A glutamate at the end of a helix, with small alanines nearby and an isoleucine and a proline close at hand, marked the site that an antibody Fv was designed against. The target was a bacterial YCII-related domain-containing protein.

Target sequence: MFVVSLNYKVPLTEIDQLQAAHIEWLKACYAEGVFVASGPKKPRTGGIIIAQCPREILDARLAADPFAKAGAADYEVTEFLARMAAAGLDAFKEA

Starting Fv: VH: QVQLVQSGAEVKKPGASVKVSCKAFGYTSTPYAFHWVRQAPGQGLEWVGWILFDDGDTNYAQKFQGRVTMTRDTSISTAYMELSRLRSDDTAVYYCARLLTYRGRKMIWGQGTMVTVSS VL: DIQMTQSPSSVSASVGDRVTIACRASESDGAIFNWYQQRPGKAPQLLIYAGKNLASGVPSRFSGSGSGTDFTLTINSLQPEDFATYYCQQNYFGSYTFGGGTKLEIK

Predicted starting complex, target first:
Amino acid sequence: MFVVSLNYKVPLTEIDQLQAAHIEWLKACYAEGVFVASGPKKPRTGGIIIAQCPREILDARLAADPFAKAGAADYEVTEFLARMAAAGLDAFKEA
Amino acid sequence: QVQLVQSGAEVKKPGASVKVSCKAFGYTSTPYAFHWVRQAPGQGLEWVGWILFDDGDTNYAQKFQGRVTMTRDTSISTAYMELSRLRSDDTAVYYCARLLTYRGRKMIWGQGTMVTVSS
Amino acid sequence: DIQMTQSPSSVSASVGDRVTIACRASESDGAIFNWYQQRPGKAPQLLIYAGKNLASGVPSRFSGSGSGTDFTLTINSLQPEDFATYYCQQNYFGSYTFGGGTKLEIK
């Protein structure tokens, strides 16, 4: 699994102008099962995405983010092994 | 144990509408979409669209824009596809499919629903 | 508009043969390519995802390769259960397109 940390490089007014396109991109990634969860950071300096896919798929999806295409965010990717999960989340566990 | 069960075969006249259901049994809480795919007799596969089960958002193939509506009822774990203004070339088996887990890519398909459009 | 060209449309082969099926897309940037198998009278099943990754339960005699706009499915040492129709499929950022299919028939 991956944790993706987005850090905004532009003012929130520019982020807000891209938000609708970014949300459409997120929905496509949820539909194919690449993304598990996502949301804004507190404070709103960026966002977090939790993904379950091969790294090459993740990289292709992140490159297509409207924030990435506009140079509006930087992305940090951390891989981890989900060896433990809460009840009802066993589908995300990794050997 | 997880399975998708679709509604029964339908016979419709041109100009009518059809609504196909797809109910999930052996429920797992997955955030993934329900996809609808059709196959005309002797023909290839054609993607119709997807619906995100949690919030009801959809994406339709351009060919079906304006004629297809996908909905869901989360309380009974059921997705729906409605196709309006039916034509004879809408005669097909309509499948629903859902990704159960990403790891190893397990796709579960419904049994298919035959929709026949004839005068 | 993404177009998928799949070839051949049919192939005749014997058990034990090696078969290669080709798929070409009009666009490839950021797209994901998958392969499906459909046995007669059955729903399709995912075979290969993201060009080369075997889906759950798929035997190692199946392999995917390719890059850019050109992808191939290879079946080594055909078995009786492999006589089916094969579809390539592109996922272009939430929009999905199937190829026309390749029917693999027993010789």

All structures were predicted, and the effect of each replacement was inferred from the modelled interface, not measured. Residues are numbered sequentially along each chain, not by an antibody scheme.

The first step put tryptophan in place of heavy-chain Tyr32 (CDR-H1) and histidine in place of heavy-chain Leu100 (CDR-H3). Predicted affinity was about the same, so the starting design remained the running best. The tyrosine had only grazed target Tyr30, Phe35 and Phe92, and the tryptophan found no lasting partner. The histidine brushed target Glu32, where the leucine had made no steady contact. Little was lost or gained.

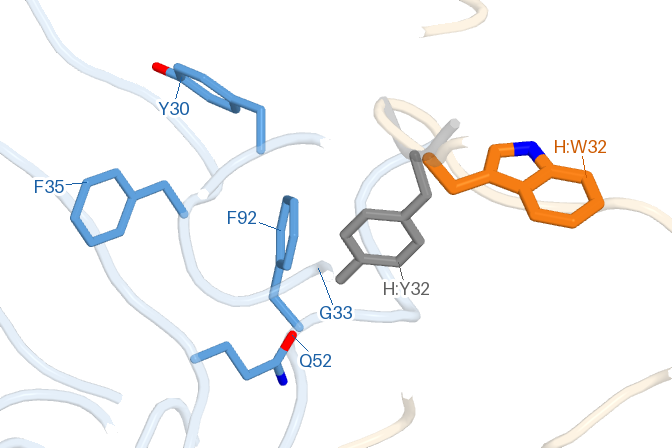
Tryptophan (orange, new) in place of heavy-chain Tyr32 (gray, old), with target residues including Tyr30, Phe35 and Phe92 in blue. These views use one predicted model apiece and draw its polar contacts as dashes; some don't hold up in repeat predictions, and the text doesn't count them.

Next came isoleucine in place of heavy-chain Trp50 and threonine in place of heavy-chain Leu52, both in CDR-H2. The variant underperformed in silico and was dropped. Both original residues had rested against target Lys27 and Ala31, with the leucine also reaching Tyr30. The variant could not be placed reliably, but smaller side chains plausibly covered this helix less well.

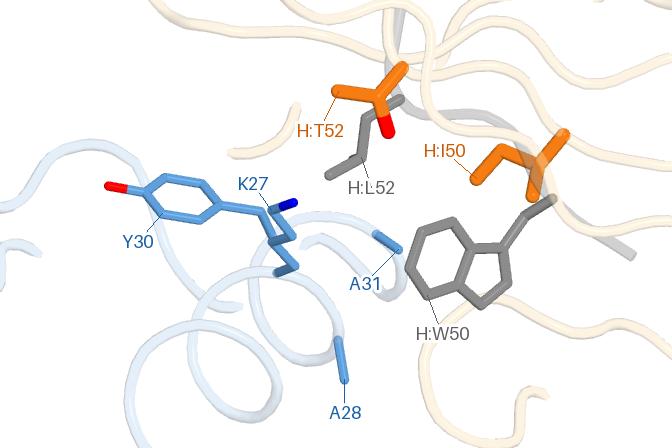
Isoleucine and threonine in place of heavy-chain Trp50 and Leu52, with target Lys27, Ala28, Tyr30 and Ala31.

Serine in place of heavy-chain Asp57 (CDR-H2), with leucine in place of light-chain Phe93 (CDR-L3), was expected to enhance affinity and gave the new running best. The serine still lay against target Lys27, exchanging a salt bridge for a hydrogen bond. The phenylalanine had packed against target Ala64, whereas the leucine only skimmed Ala28, Arg61 and Ala64. These contacts did not explain the gain.

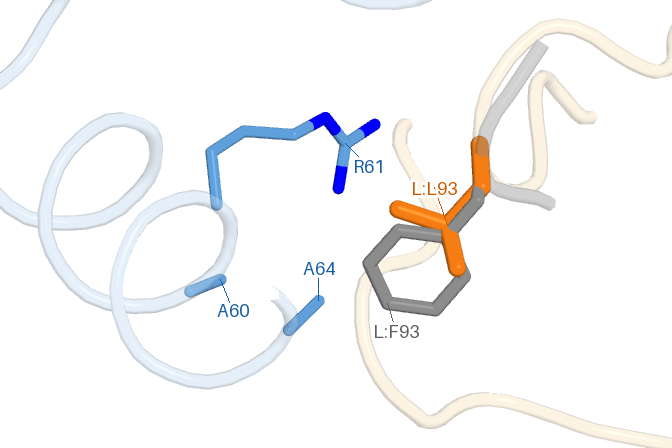
Leucine in place of light-chain Phe93, with target Ala60, Arg61 and Ala64.

Leucine in place of both heavy-chain Pro31 (CDR-H1) and Asp55 (CDR-H2) left predicted affinity essentially unchanged, and neither was kept. The proline had lightly touched target Tyr30, and the aspartate target Lys27. Neither leucine settled on the target, so the added hydrophobic surface apparently went unused.

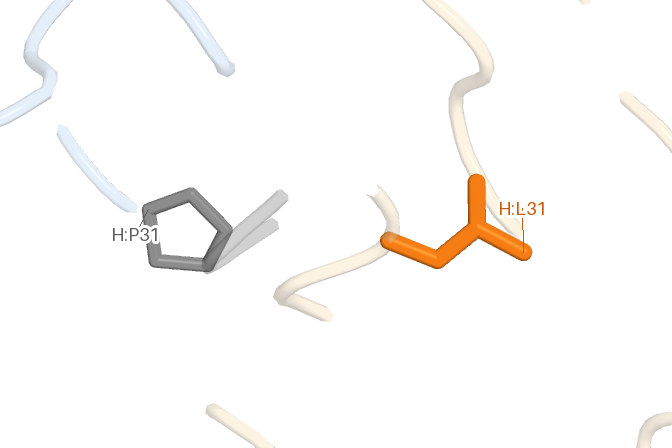
Leucine in place of heavy-chain Pro31, with the old binder overlaid on the new pose and no target residue near enough to draw.

With alanine in place of heavy-chain Ser57 and aspartate in place of light-chain Gly30 (CDR-L1), the design performed about equally in silico, and the running best stood. The alanine stayed against target Lys27 but had no hydroxyl for the hydrogen bond. The aspartate retained the backbone hydrogen bond to target Arg61 and added a salt bridge to Lys69. The loss and gain may have cancelled, or both may have mattered little.

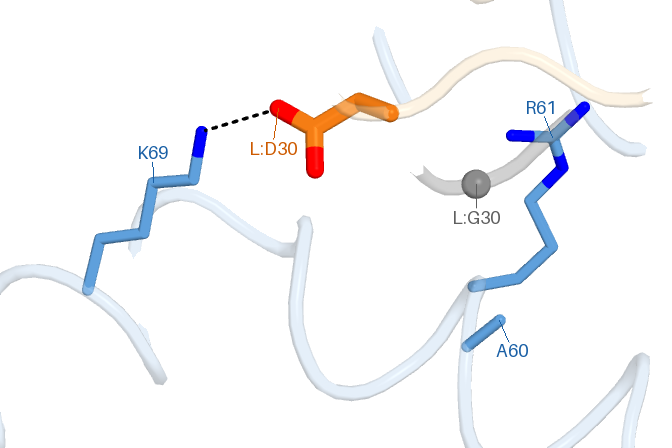
Aspartate in place of light-chain Gly30, with target Ala60, Arg61 and Lys69.

Leucine in place of heavy-chain Pro31 was then paired with aspartate in place of heavy-chain Trp50. Predicted affinity was far lower, and the pair was discarded. No dependable pose emerged. Because the same leucine had been tolerated earlier, the likelier cause was exchanging the broad ring over target Lys27 and Ala31 for a small, charged group that is costly to bury.

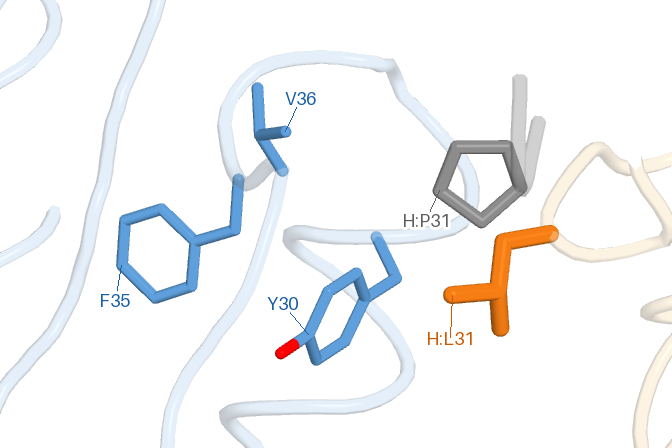
Leucine in place of heavy-chain Pro31, overlaid on the earlier design's pose, with target Tyr30, Phe35 and Val36.

The following step introduced phenylalanine in place of heavy-chain Tyr102 (CDR-H3) and tyrosine in place of light-chain Asn53 (CDR-L2). This design outperformed the running best in silico and succeeded it. Heavy-chain Tyr102 had by then only grazed target Gln52, while the phenylalanine nestled against Gly33, Val34, Gln52, Cys53 and Pro54. Losing the hydroxyl may have made the ring easier to bury there. Unlike the asparagine, the new light-chain tyrosine engaged the target, lying against Pro54 and Glu56 and hydrogen bonding to the latter. Either replacement could have supplied the gain.

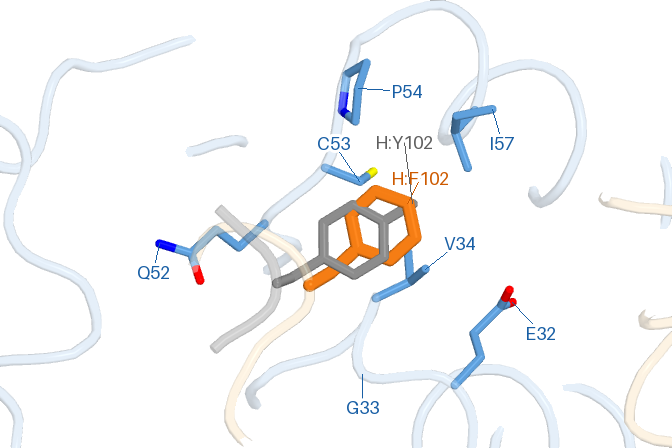
Phenylalanine in place of heavy-chain Tyr102, with target Gly33, Val34, Gln52, Cys53 and Pro54.

Isoleucine in place of heavy-chain Tyr32, together with threonine in place of heavy-chain Leu52, was expected to reduce affinity and was not retained. The isoleucine traded a faint touch on target Phe92 for packing against Gly33. The leucine had spanned target Lys27, Tyr30 and Ala31, but the shorter, more polar threonine reached only Ala31, which may account for the decline.

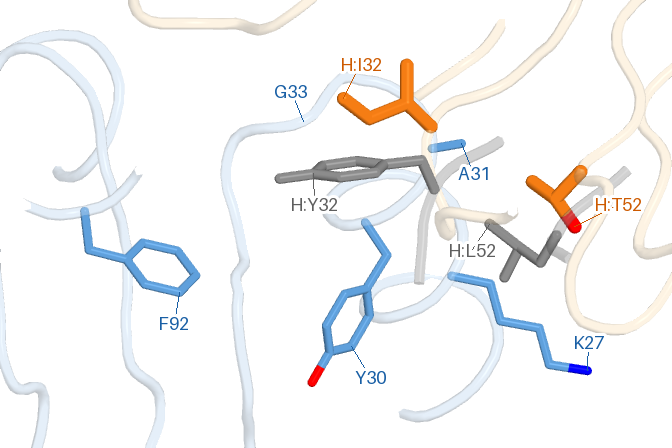
Threonine and isoleucine in place of heavy-chain Leu52 and Tyr32, with target Lys27, Tyr30, Ala31, Gly33 and Phe92.

A design with isoleucine in place of heavy-chain Leu52 and histidine in place of heavy-chain Leu99 (CDR-H3) was expected to be a weaker binder and was set aside. The isoleucine held only target Lys27, suggesting that branching close to the backbone, as in threonine, fitted poorly here. The histidine turned a slight contact with target Glu32 into packing and a hydrogen bond to its backbone. Meanwhile, heavy-chain Phe102 gained target Ala91 but lost Gly33, Val34 and Cys53, another possible cost.

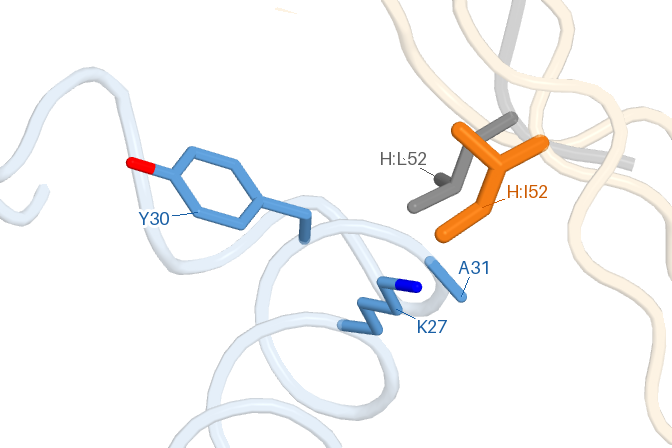
Isoleucine in place of heavy-chain Leu52, with target Lys27, Tyr30 and Ala31.

CDR-L2 then received tyrosine in place of light-chain Ala50 and phenylalanine in place of light-chain Tyr53. Predicted affinity was higher, and both entered the running best. The alanine had reached only target Ile57, whereas the tyrosine covered Cys53, Pro54 and Ile57, a nonpolar patch suited to a ring. The phenylalanine gave up target Glu56 and scarcely met Pro54.

The pose also moved. Heavy-chain Trp50 shifted from target Lys27 to Ala28, and heavy-chain Phe102 from target Gly33 to Asp90. Heavy-chain Leu52 lost target Tyr30, while heavy-chain Arg105 gained a hydrogen bond to the backbone of target Gly33. The added ring was thus a plausible contributor among several.

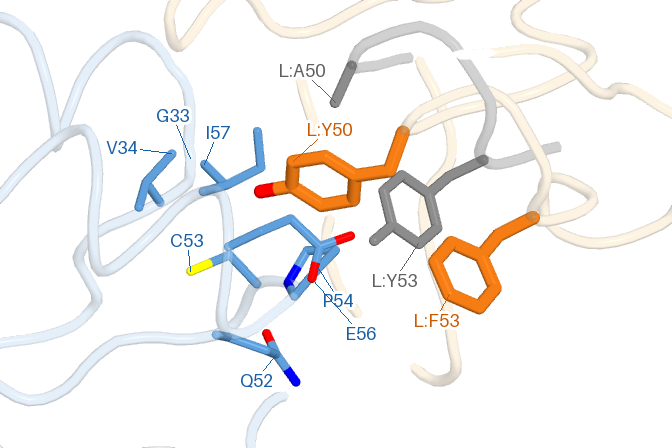
Tyrosine and phenylalanine in place of light-chain Ala50 and Tyr53, with target Cys53, Pro54, Glu56 and Ile57.

Aspartate in place of heavy-chain Ser57, combined with leucine in place of light-chain Tyr96 (CDR-L3), underperformed in silico and was dropped. The aspartate restored the salt bridge to target Lys27 but sat near the like-charged Glu24. The tyrosine had hydrogen bonded to the backbone of target Ala31 and leaned on Glu32, and the leucine did neither. Light-chain Asn91 also lost its hydrogen bond to target Glu32. Both repulsion and a looser hold on that glutamate could have contributed.

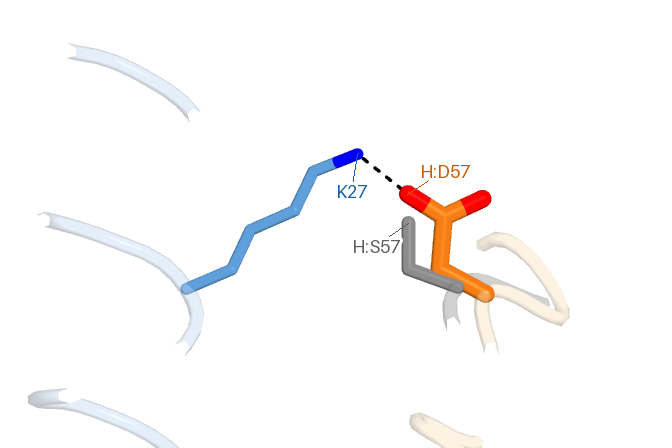
Aspartate in place of heavy-chain Ser57, with target Lys27.

Another step put tryptophan in place of light-chain Gly30 and serine in place of light-chain Tyr50. Predicted affinity was lower, leaving the running best unchanged. The tryptophan kept the backbone hydrogen bond to target Arg61 and added packing against Ala63, Ala64 and Lys69. The serine met target Ile57 but left Cys53 and Pro54, and the backbones of light-chain Tyr92 and Leu93 lost their hydrogen bonds to target Glu32. Extra contact at the edge seemingly could not repay losses at the centre.

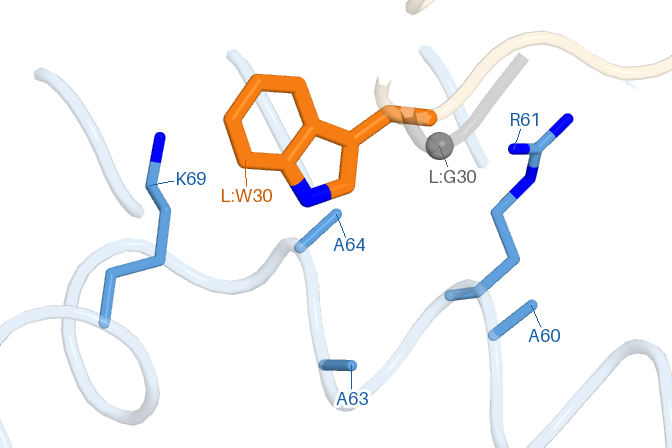
Tryptophan in place of light-chain Gly30, with the old binder overlaid on the new pose, beside target Arg61, Ala63, Ala64 and Lys69.

Phenylalanine in place of light-chain Leu93 and lysine in place of light-chain Tyr96 were together expected to reduce affinity, and neither was kept. The phenylalanine extended the leucine's contact with target Ala64 to Trp25, Cys29 and Arg61. The flexible lysine, however, abandoned target Ala31 and Glu32 and formed no salt bridge, and light-chain Tyr92 lost its backbone hydrogen bond to that glutamate. The missing tyrosine was a likely cause, though its effect was not isolated.

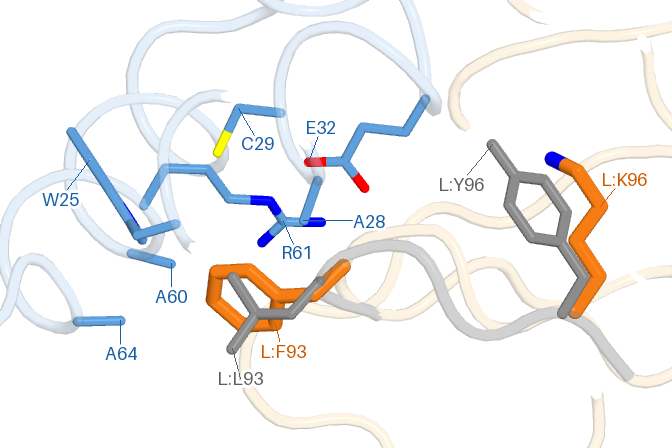
Phenylalanine and lysine in place of light-chain Leu93 and Tyr96, with target Trp25, Cys29, Glu32, Arg61 and Ala64.

With aspartate in place of light-chain Ile32 (CDR-L1) and alanine in place of light-chain Tyr50, the Fv was expected to be a much weaker binder and was discarded. The isoleucine had lain against target Glu32 and Ile57. The aspartate formed a salt bridge with target Arg61 but brought negative charge close to Glu32. The alanine reached only target Ile57, and light-chain Gly30 lost its hydrogen bond to target Arg61. Repulsion probably compounded the lost packing.

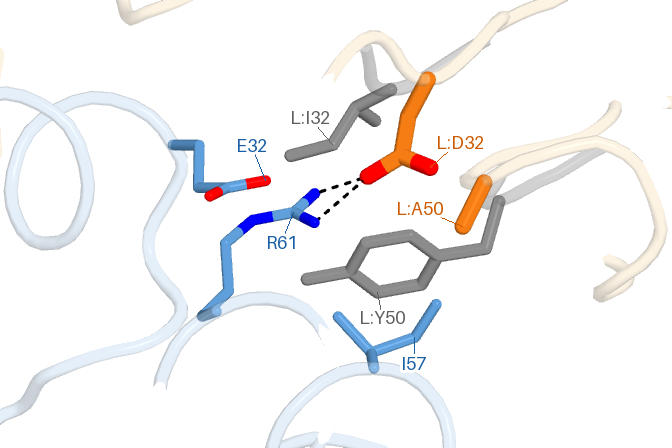
Alanine and aspartate in place of light-chain Tyr50 and Ile32, with the old binder overlaid on the new pose, beside target Glu32, Ile57 and Arg61.

Threonine in place of light-chain Tyr50 came with lysine in place of light-chain Tyr96. The pair underperformed by a wide margin in silico and was not carried forward. The threonine kept target Ile57 but not Cys53 or Pro54, and the lysine again made no lasting contact. Hydrogen bonds from heavy-chain Arg105 and light-chain Tyr92 also disappeared. Removing both rings appeared to loosen two parts of the interface at once.

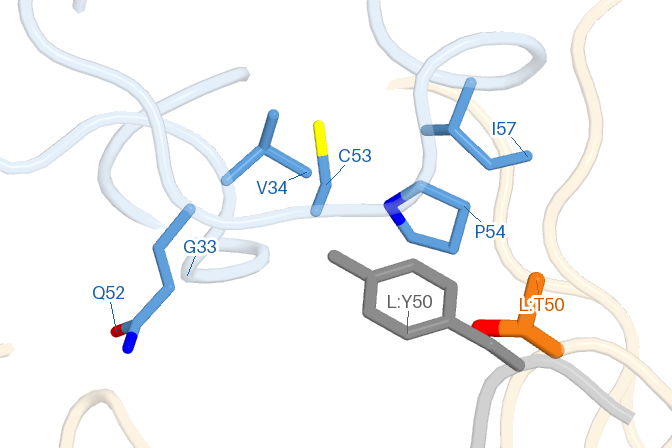
Threonine in place of light-chain Tyr50, with target Cys53, Pro54 and Ile57.

The best design overall carried heavy-chain Ser57 and Phe102 with light-chain Tyr50, Phe53 and Leu93. Its predicted affinity was far higher than that of the starting Fv, and its interface was modelled with confidence.

Final Fv: VH: QVQLVQSGAEVKKPGASVKVSCKAFGYTSTPYAFHWVRQAPGQGLEWVGWILFDDGSTNYAQKFQGRVTMTRDTSISTAYMELSRLRSDDTAVYYCARLLTFRGRKMIWGQGTMVTVSS VL: DIQMTQSPSSVSASVGDRVTIACRASESDGAIFNWYQQRPGKAPQLLIYYGKFLASGVPSRFSGSGSGTDFTLTINSLQPEDFATYYCQQNYLGSYTFGGGTKLEIK

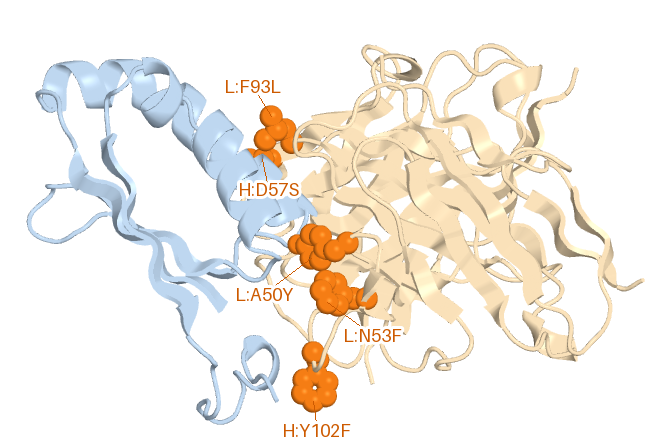
The whole final complex, with the target pale blue, the binder pale orange and side chains that differ from the start as orange spheres.

Taken together, the predictions favored a binder that enclosed target Glu32 in neutral groups. Hydrogen bonds came from light-chain Asn91 and the backbone of light-chain residues 92 to 94, with packing from light-chain Ile32 and Tyr96. They also favored an aromatic ring at light-chain position 50 over target Cys53, Pro54 and Ile57, and large hydrophobic side chains, heavy-chain Trp50 and Leu52, around target Ala31. A small neutral residue at heavy-chain position 57 beside target Lys27 and phenylalanine at heavy-chain position 102 belonged to the preferred designs, although replacements always came in pairs and individual credit remained uncertain.

The predictions disfavored designs that shrank heavy-chain Trp50 or light-chain Tyr50, removed the ring of light-chain Tyr96, put threonine or isoleucine at heavy-chain position 52, or placed an acid beside target Glu32. Neither added salt bridges nor extra bulk at the rim made up for those changes in the models.